Q: The target is 4a-hydroxytetrahydrobiopterin dehydratase from Actinocrinis sp., and the feature that stands out at its binding site is a methionine on a helix, with arginine and glutamate close by. An 87-residue minibinder is already placed against it. What does that methionine meet? The target chain reads: MAERAPLDHRTVEHLLGSLEGWTREGDTIRRVYQADDFPGAIHLVNVVAVLAEQARHHPDIDIRWRTLTFTLSTHDAGDKVTMADIRLAEQINDAISTQPAAR
The starting binder reads: DYSEETKRRAARALAIVFRYLRDYGPDPEVAVAMFRFLVRRFREALDAPPEEAERAWRRFRRMAEAIRKIAEEAREERRRRRRRRRR

A model of the two together, with the target as the first chain:
Amino acid sequence: MAERAPLDHRTVEHLLGSLEGWTREGDTIRRVYQADDFPGAIHLVNVVAVLAEQARHHPDIDIRWRTLTFTLSTHDAGDKVTMADIRLAEQINDAISTQPAAR
Amino acid sequence: DYSEETKRRAARALAIVFRYLRDYGPDPEVAVAMFRFLVRRFREALDAPPEEAERAWRRFRRMAEAIRKIAEEAREERRRRRRRRRR
Repeated sequence: MAERAPLDHRTVEHLLGSLEGWTREGDTIRRVYQADDFPGAIHLVNVVAVLAEQARHHPDIDIRWRTLTFTLSTHDAGDKVTMADIRLAEQINDAISTQPAAR
Repeated sequence: DYSEETKRRAARALAIVFRYLRDYGPDPEVAVAMFRFLVRRFREALDAPPEEAERAWRRFRRMAEAIRKIAEEAREERRRRRRRRRR
């Protein structure tokens, strides 16, 4: 509903100021995150998968070894960023910050 | 009480953001979405376990400030456009 109203780029930029690691890439927002190892990267992907299902909103996930790239936009908003993307990006950051450190 | 003062300050911040978004001219649906997002963060911070509470309130405050700034800049832009049109 309202959380899927498209945001203009300036609004996205302001909101990204409160989201560590996320940048605007055209009509998407994107975060690159390097885990300590490959099992750690896969673990985070599984945590994010649960968050995405609960939100009924899913990122594109690129997995290259232990480096993850999360890309978010909203298809039914003309492939623009919405508050649904901002919310999921914040949840992904929380998942990153609560990951156990590899020893 | 630290916990109660934090909650009181957060509630005041939420009310301030509401007033700014009430007059949000560019897109009322976006204003509703941003306010609902902030209310959700407020509720989540209220329900946060004690060991997560400080982080939850910091997150709330940062987002509240971002949304307030968005609303302020939109109001300033409208004022600039009105002045330019009159000239």

A: It is the target's Met83, and it meets Ala33, Met34 and Phe37, all on the binder's helix 2. Phe37 also reaches the target's Ile86, Arg87 and Glu90. Elsewhere, Val30 and Val32 cover the target's Leu7 and Ala2, while on helix 3 Ile70 sits against Thr11, His14 and Leu15, and Glu73 pairs with Arg10. Every structure and outcome here is computed: a structure prediction model's view of the interface, not a laboratory assay, decides how each design is judged.

Q: Start with V30T/F37Y, two swaps on helix 2. Is that design a stronger binder than the starting one?

A: No, it is predicted to be much weaker. Val30 rests on the target's Leu7, and Thr30 only grazes Ala5, Pro6 and Leu7. Tyr37 keeps Met83, Ile86 and Arg87 but loses Glu90. A likely reason is that both swaps add a polar hydroxyl where the binder had a purely nonpolar side chain, though the pair can't be separated. The starting design remains the best design so far.

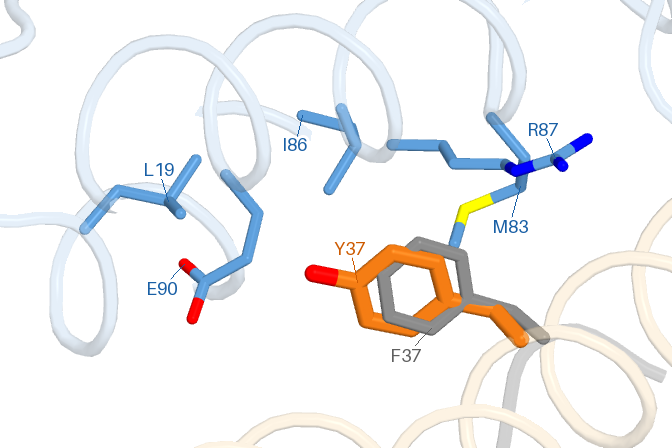
Close-up of F37Y, with the old side chain in gray, the new one in orange and the target's Leu19, Met83, Ile86, Arg87 and Glu90 in blue. Each close-up shows one of several predicted models, with close polar atoms joined by dashes; the description keeps to bonds found in a majority of the models.

Q: Next is E29D/V32E, near the start of the target chain. Is it stronger or weaker than the best design so far?

A: Neither; the prediction puts it about level. Glu29 only skims the target's Ala2 and Ala5, whereas Asp29 sits firmly against Ala2. Glu32 stays on Ala2 just as Val32 does. Ala2 is small, so it probably asks little of its neighbors. The swaps are not carried forward.

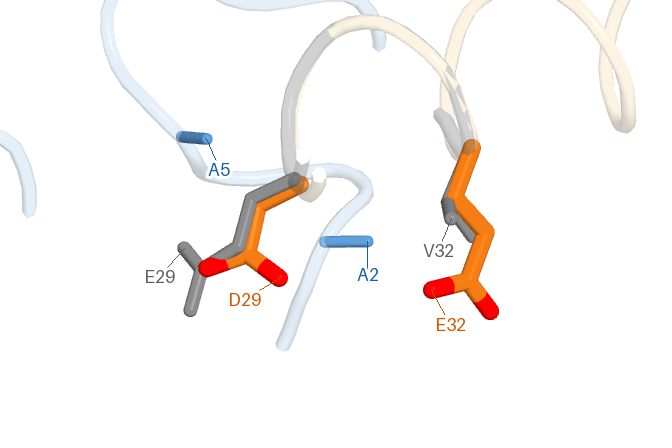
Close-up of E29D and V32E beside the target's Ala2 and Ala5.

Q: Would you expect Y24V/F37R to loosen the binder's hold on the target?

A: Yes, the predicted hold loosens a great deal. Val24, on helix 1, drops Tyr24's light touch on the target's Thr11. Arg37 gains a salt bridge with Glu90, but it loses Ile86 and brings its positive charge close to the target's Arg87. That repulsion, plus the loss of a nonpolar ring, plausibly outweighs the new salt bridge. The best design so far is unchanged.

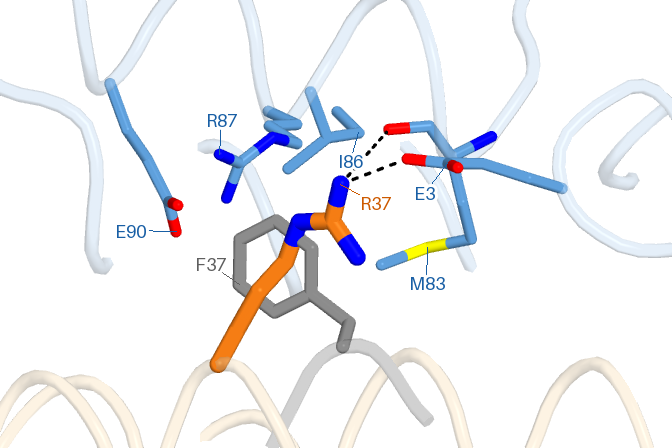
Close-up of F37R with the target's Glu3, Met83, Ile86, Arg87 and Glu90.

Q: Moving to helix 3, is I70L/E73Y stronger than the best design so far?

A: No, it is predicted to be much weaker. Leu70 holds the same three target residues as Ile70: Thr11, His14 and Leu15. The visible change is at 73, where Glu73 has a salt bridge with the target's Arg10 and a hydrogen bond to His14. Tyr73 keeps a hydrogen bond to Arg10 but has no negative charge to offer it, which may be the larger cost. The best design so far still has Ile70 and Glu73.

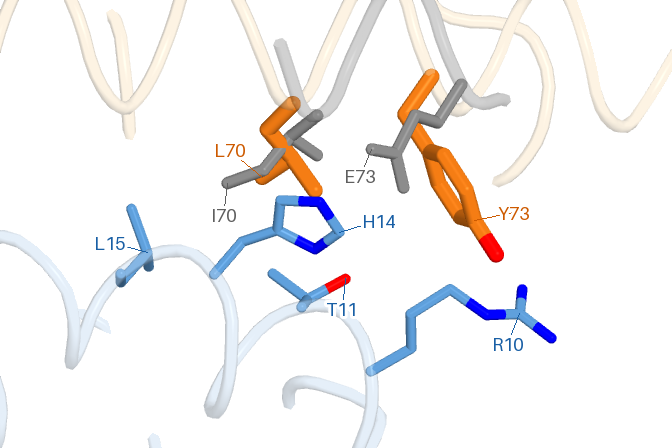
Close-up of I70L and E73Y with the target's Arg10, Thr11, His14 and Leu15.

Q: Then F37Y/I70W, one aromatic swap on each of two helices. Stronger or weaker than the best design so far?

A: Weaker, and by a wide margin in the prediction. Tyr37 stays on Met83, Ile86 and Arg87 and hydrogen-bonds to Glu90. Trp70 hydrogen-bonds to Thr11 and keeps His14, but loses Leu15. Trp is far bulkier than Ile, so it may simply fit this spot poorly. Neither swap is kept.

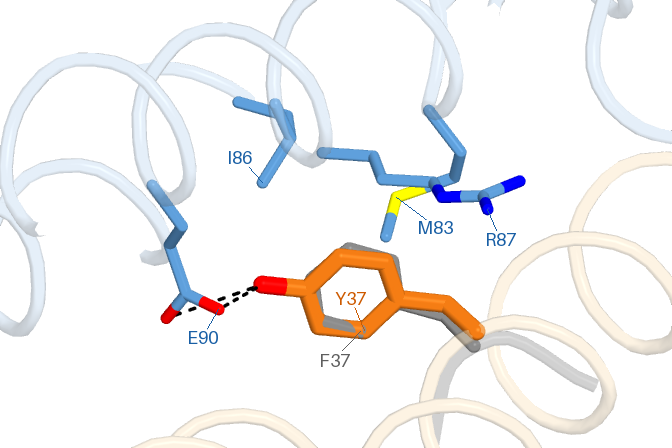
Close-up of F37Y with the target's Met83, Ile86, Arg87 and Glu90.

Q: Would F37I/R62T/M63N loosen the hold?

A: Yes, the prediction has it loosening greatly. In the best design so far, Phe37 covers Met83, Ile86, Arg87 and Glu90, while Arg62 brushes Ser18 and Met63 lightly meets Leu15, Ser18, Ile86 and Glu90. The new design has no reliable predicted placement, so its contacts can't be read. All three side chains shrink, and lost contact area is a reasonable guess, but no single swap can be blamed. The best design so far stands.

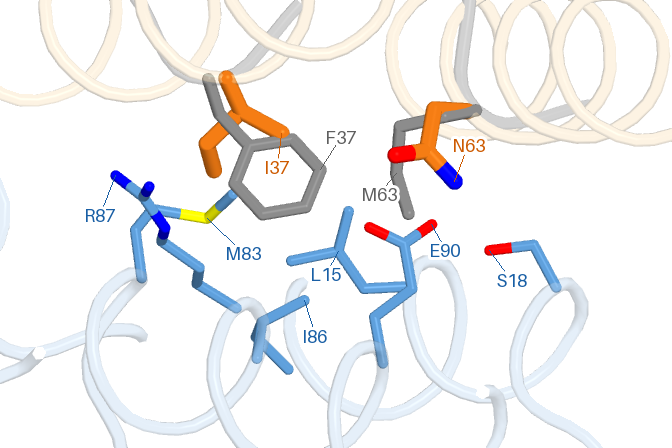
Close-up of F37I and M63N, laid onto the earlier design's pose, with the target's Leu15, Ser18, Met83, Ile86, Arg87 and Glu90.

Q: Is Y24L/A33R a stronger binder than the best design so far?

A: No, it is predicted to be much weaker. Tyr24 only brushes Thr11, but Ala33 sits directly against the target's Ala2 and Met83. Arg33 puts a long, charged side chain where a very small one was, so crowding is a fair inference. The model doesn't settle on a placement, which leaves no new contacts to check. Tyr24 and Ala33 stay.

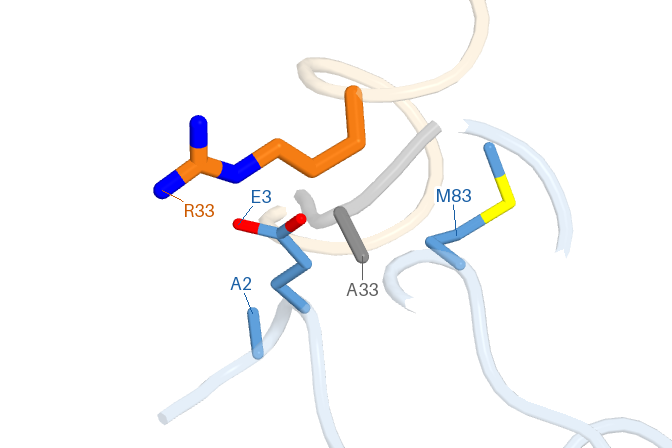
Close-up of A33R with the target's Ala2, Glu3 and Met83.

Q: R40Q/R41Y replaces two neighboring arginines. Is it stronger or weaker than the best design so far?

A: Much weaker, according to the prediction. Arg40 lies along the target's Arg87 despite their matching charges. Arg41 is also near Arg87, but it forms a salt bridge with Glu90. With no dependable placement for the new design, the contacts don't explain the result or say which swap matters more. Both arginines remain.

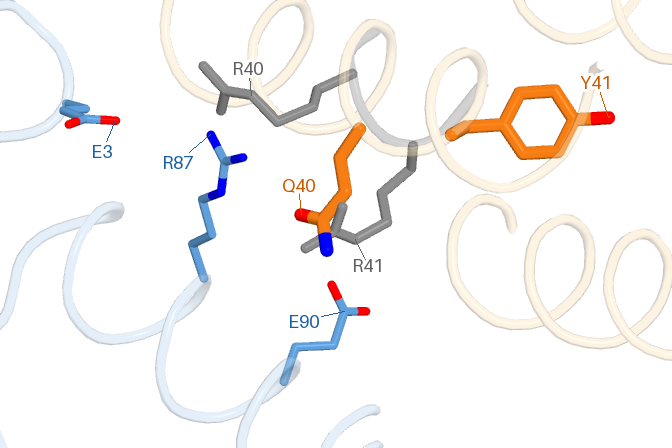
Close-up of R40Q and R41Y, laid onto the earlier design's pose, with the target's Glu3, Arg87 and Glu90.

Q: Would A33I/R40M loosen the hold?

A: Yes, a large loosening is predicted. Ile33 is nonpolar like Ala33 but bulkier, and the space against Ala2 and Met83 may be too tight for it. Met40 also gives up the charge beside Arg87. Again the model offers no trustworthy placement, so the two effects can't be told apart. The best design so far is still the starting one.

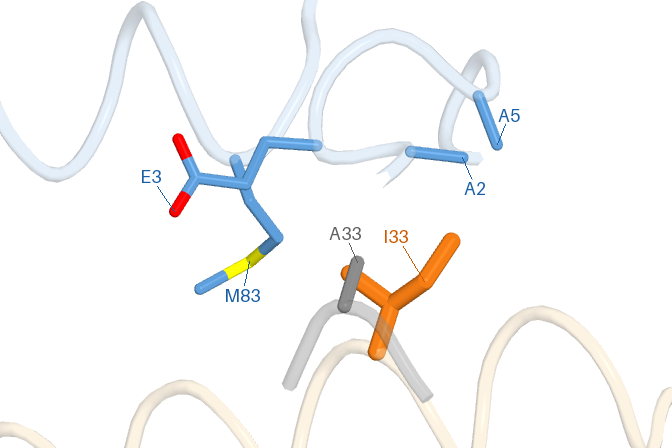
Close-up of A33I with the target's Ala2, Glu3, Ala5 and Met83.

Q: A56K/K69T changes two helix 3 positions that have no steady contact with the target. Is it stronger than the best design so far?

A: Yes, it is predicted to be stronger. Lys56 now comes within light reach of the target's Asp94, and Thr69 lightly touches His14. Lysine's positive charge suits an aspartate, which may help, but the swaps come together and both new contacts are slight. This becomes the best design so far, and both swaps carry forward.

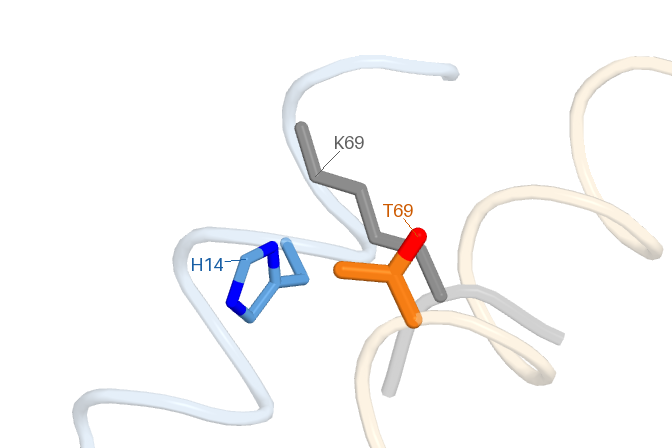
Close-up of K69T beside the target's His14.

Q: On top of that, is Y24E/M34V/I70V stronger or weaker?

A: Weaker, with a large predicted drop. Met34 sits against Met83, and Ile70 against Thr11, His14 and Leu15; Tyr24 adds only a light touch on Thr11. Val is smaller than either Met or Ile, so reduced nonpolar contact is plausible. The placement is too uncertain to confirm it or to clear Y24E. None of the three is kept.

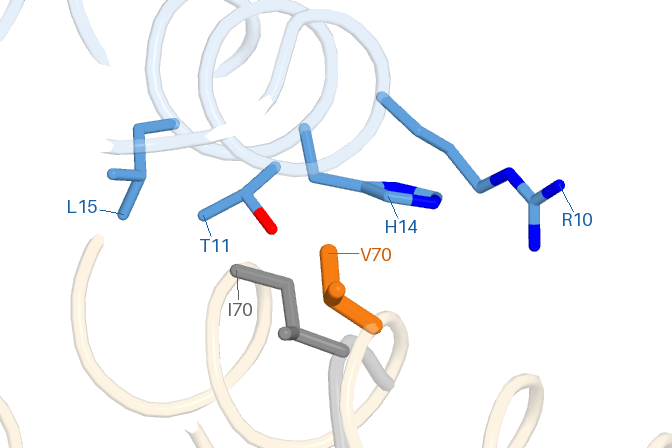
Close-up of I70V, laid onto the earlier design's pose, with the target's Arg10, Thr11, His14 and Leu15.

Q: E29D/R41M brings back one earlier swap and removes an arginine. Does it loosen the hold?

A: No, the predicted hold tightens. Asp29 again settles on Ala2. Met41 gives up the salt bridge with Glu90 but still lies against that residue, and it no longer sets a positive charge near the target's Arg87. Relief of that repulsion may contribute, though the credit is shared with E29D. Met63 also gains Leu19. Both swaps join the best design so far.

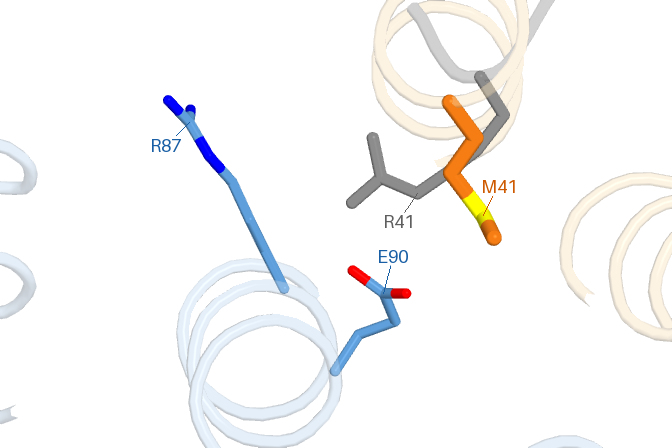
Close-up of R41M with the target's Arg87 and Glu90.

Q: Is R40K/R55Y stronger than this new best design?

A: No, the two are predicted to be about equal. Lys40 stays against Arg87. Arg55 has a salt bridge with Asp94, while Tyr55 has none and only grazes Glu90, Asn93, Asp94 and Ser97. Other contacts shift both ways, including a gain between Glu73 and His14 and a loss between Ile67 and Leu15, so the losses may be offset. The arginines stay.

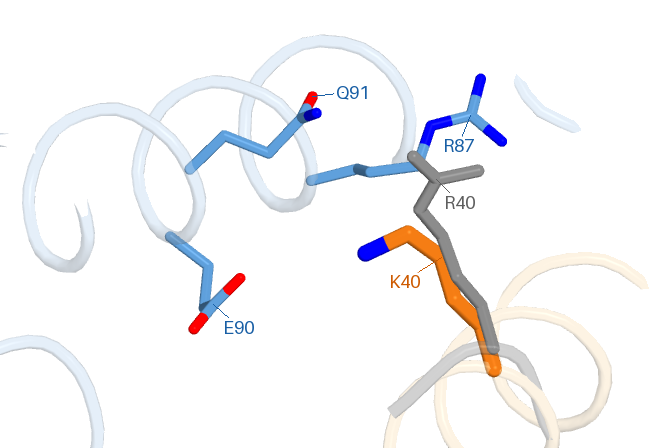
Close-up of R40K with the target's Arg87, Glu90 and Gln91.

Q: K7R/F37L returns to the position facing Met83. Stronger or weaker than the best design so far?

A: Neither; it is predicted to be about on par. Residue 7 has no steady target contact before or after. Leu37 keeps Met83 and Arg87 but loses Ile86 and Glu90. It remains nonpolar, which may be why the smaller side chain is tolerated. Phe37 stays in the best design so far.

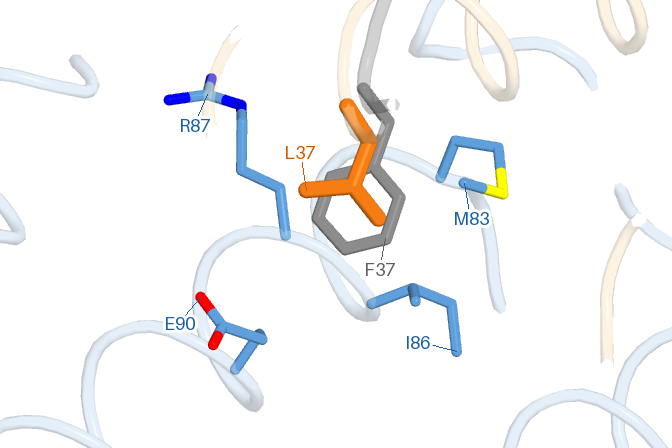
Close-up of F37L with the target's Met83, Ile86, Arg87 and Glu90.

Q: Would A15K/G25M/V32E loosen the hold?

A: No, it is predicted to tighten it. Lys15, on helix 1, and Met25, in a loop, don't steadily touch the target, and neither did the residues they replace. Glu32 stays on Ala2, as Val32 did, and Glu73 gains contact with His14. These contacts don't show which swap helps. All three carry forward in a new best design.

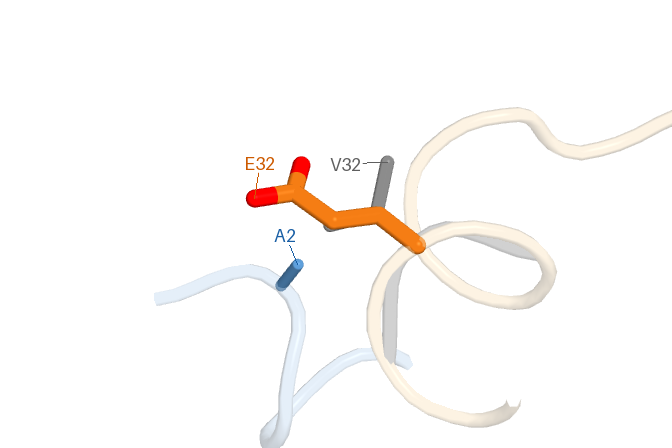
Close-up of V32E beside the target's Ala2.

Q: Is V30F/R59K stronger than that?

A: No, it is predicted to be much weaker. Phe30 covers more of the target than Val30, reaching Ala5 and Pro6 as well as Leu7. Lys59 has salt bridges with both Glu90 and Asp94, but Arg59's hydrogen bond to the backbone of Glu90 and its contact with Asn93 are gone. Glu32 also loses Ala2. Phe30 may be too large here, but the contacts don't settle the matter. Neither swap is kept.

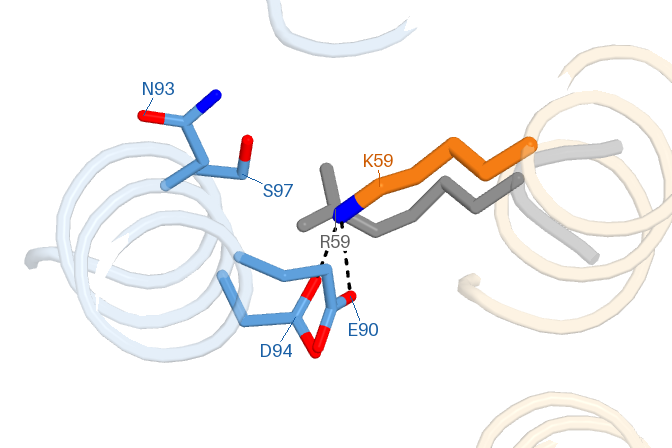
Close-up of R59K with the target's Glu90, Asn93, Asp94 and Ser97.

Q: Which design ends up best, and how does it compare with the start?

A: The best is the one carrying A15K, G25M, E29D, V32E, R41M, A56K and K69T, and it is predicted to be far stronger than the starting design. Its sequence is: DYSEETKRRAARALKIVFRYLRDYMPDPDVAEAMFRFLVRMFREALDAPPEEAERKWRRFRRMAEAIRTIAEEAREERRRRRRRRRR

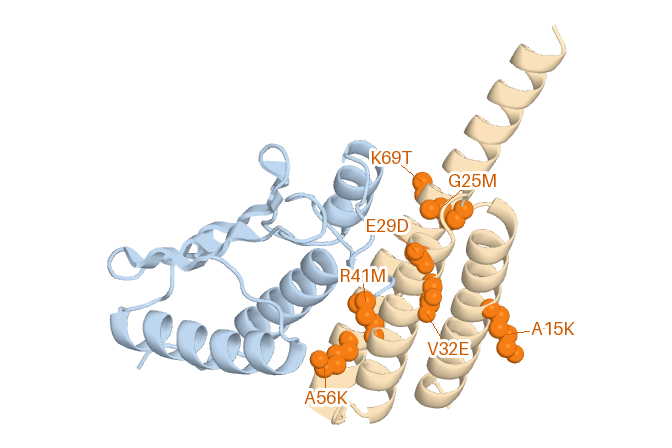
The whole final complex, with the target in pale blue, the binder in pale orange and the side chains that differ from the start as orange spheres.

Q: So what does this target want from a binder?

A: The predictions favor a nonpolar side chain at 37, over Met83 and Ile86. Phe is kept, and Leu looks comparable; Tyr, Arg and Ile all appear in much weaker designs, always alongside other swaps. Position 33 favors something as small as Ala, since both larger replacements coincide with large losses. Val30 and Ile70 also look best left alone, though no swap there is tested by itself.

Around the rim, charge seems to matter. Glu73 suits Arg10 and His14, and Arg59 and Lys56 suit the acidic stretch at Glu90 and Asp94. Position 41 accepts Met beside Glu90, but the design with Tyr there, which also changes Arg40, fares badly. Ala2 accepts either Val or Glu from position 32.

What to avoid, on these predictions, is a positive charge at 37 facing Arg87, bulk at 33, or loss of the acid at 73. A new salt bridge alone is no guarantee: F37R and R59K each gain one, in designs predicted to be much weaker.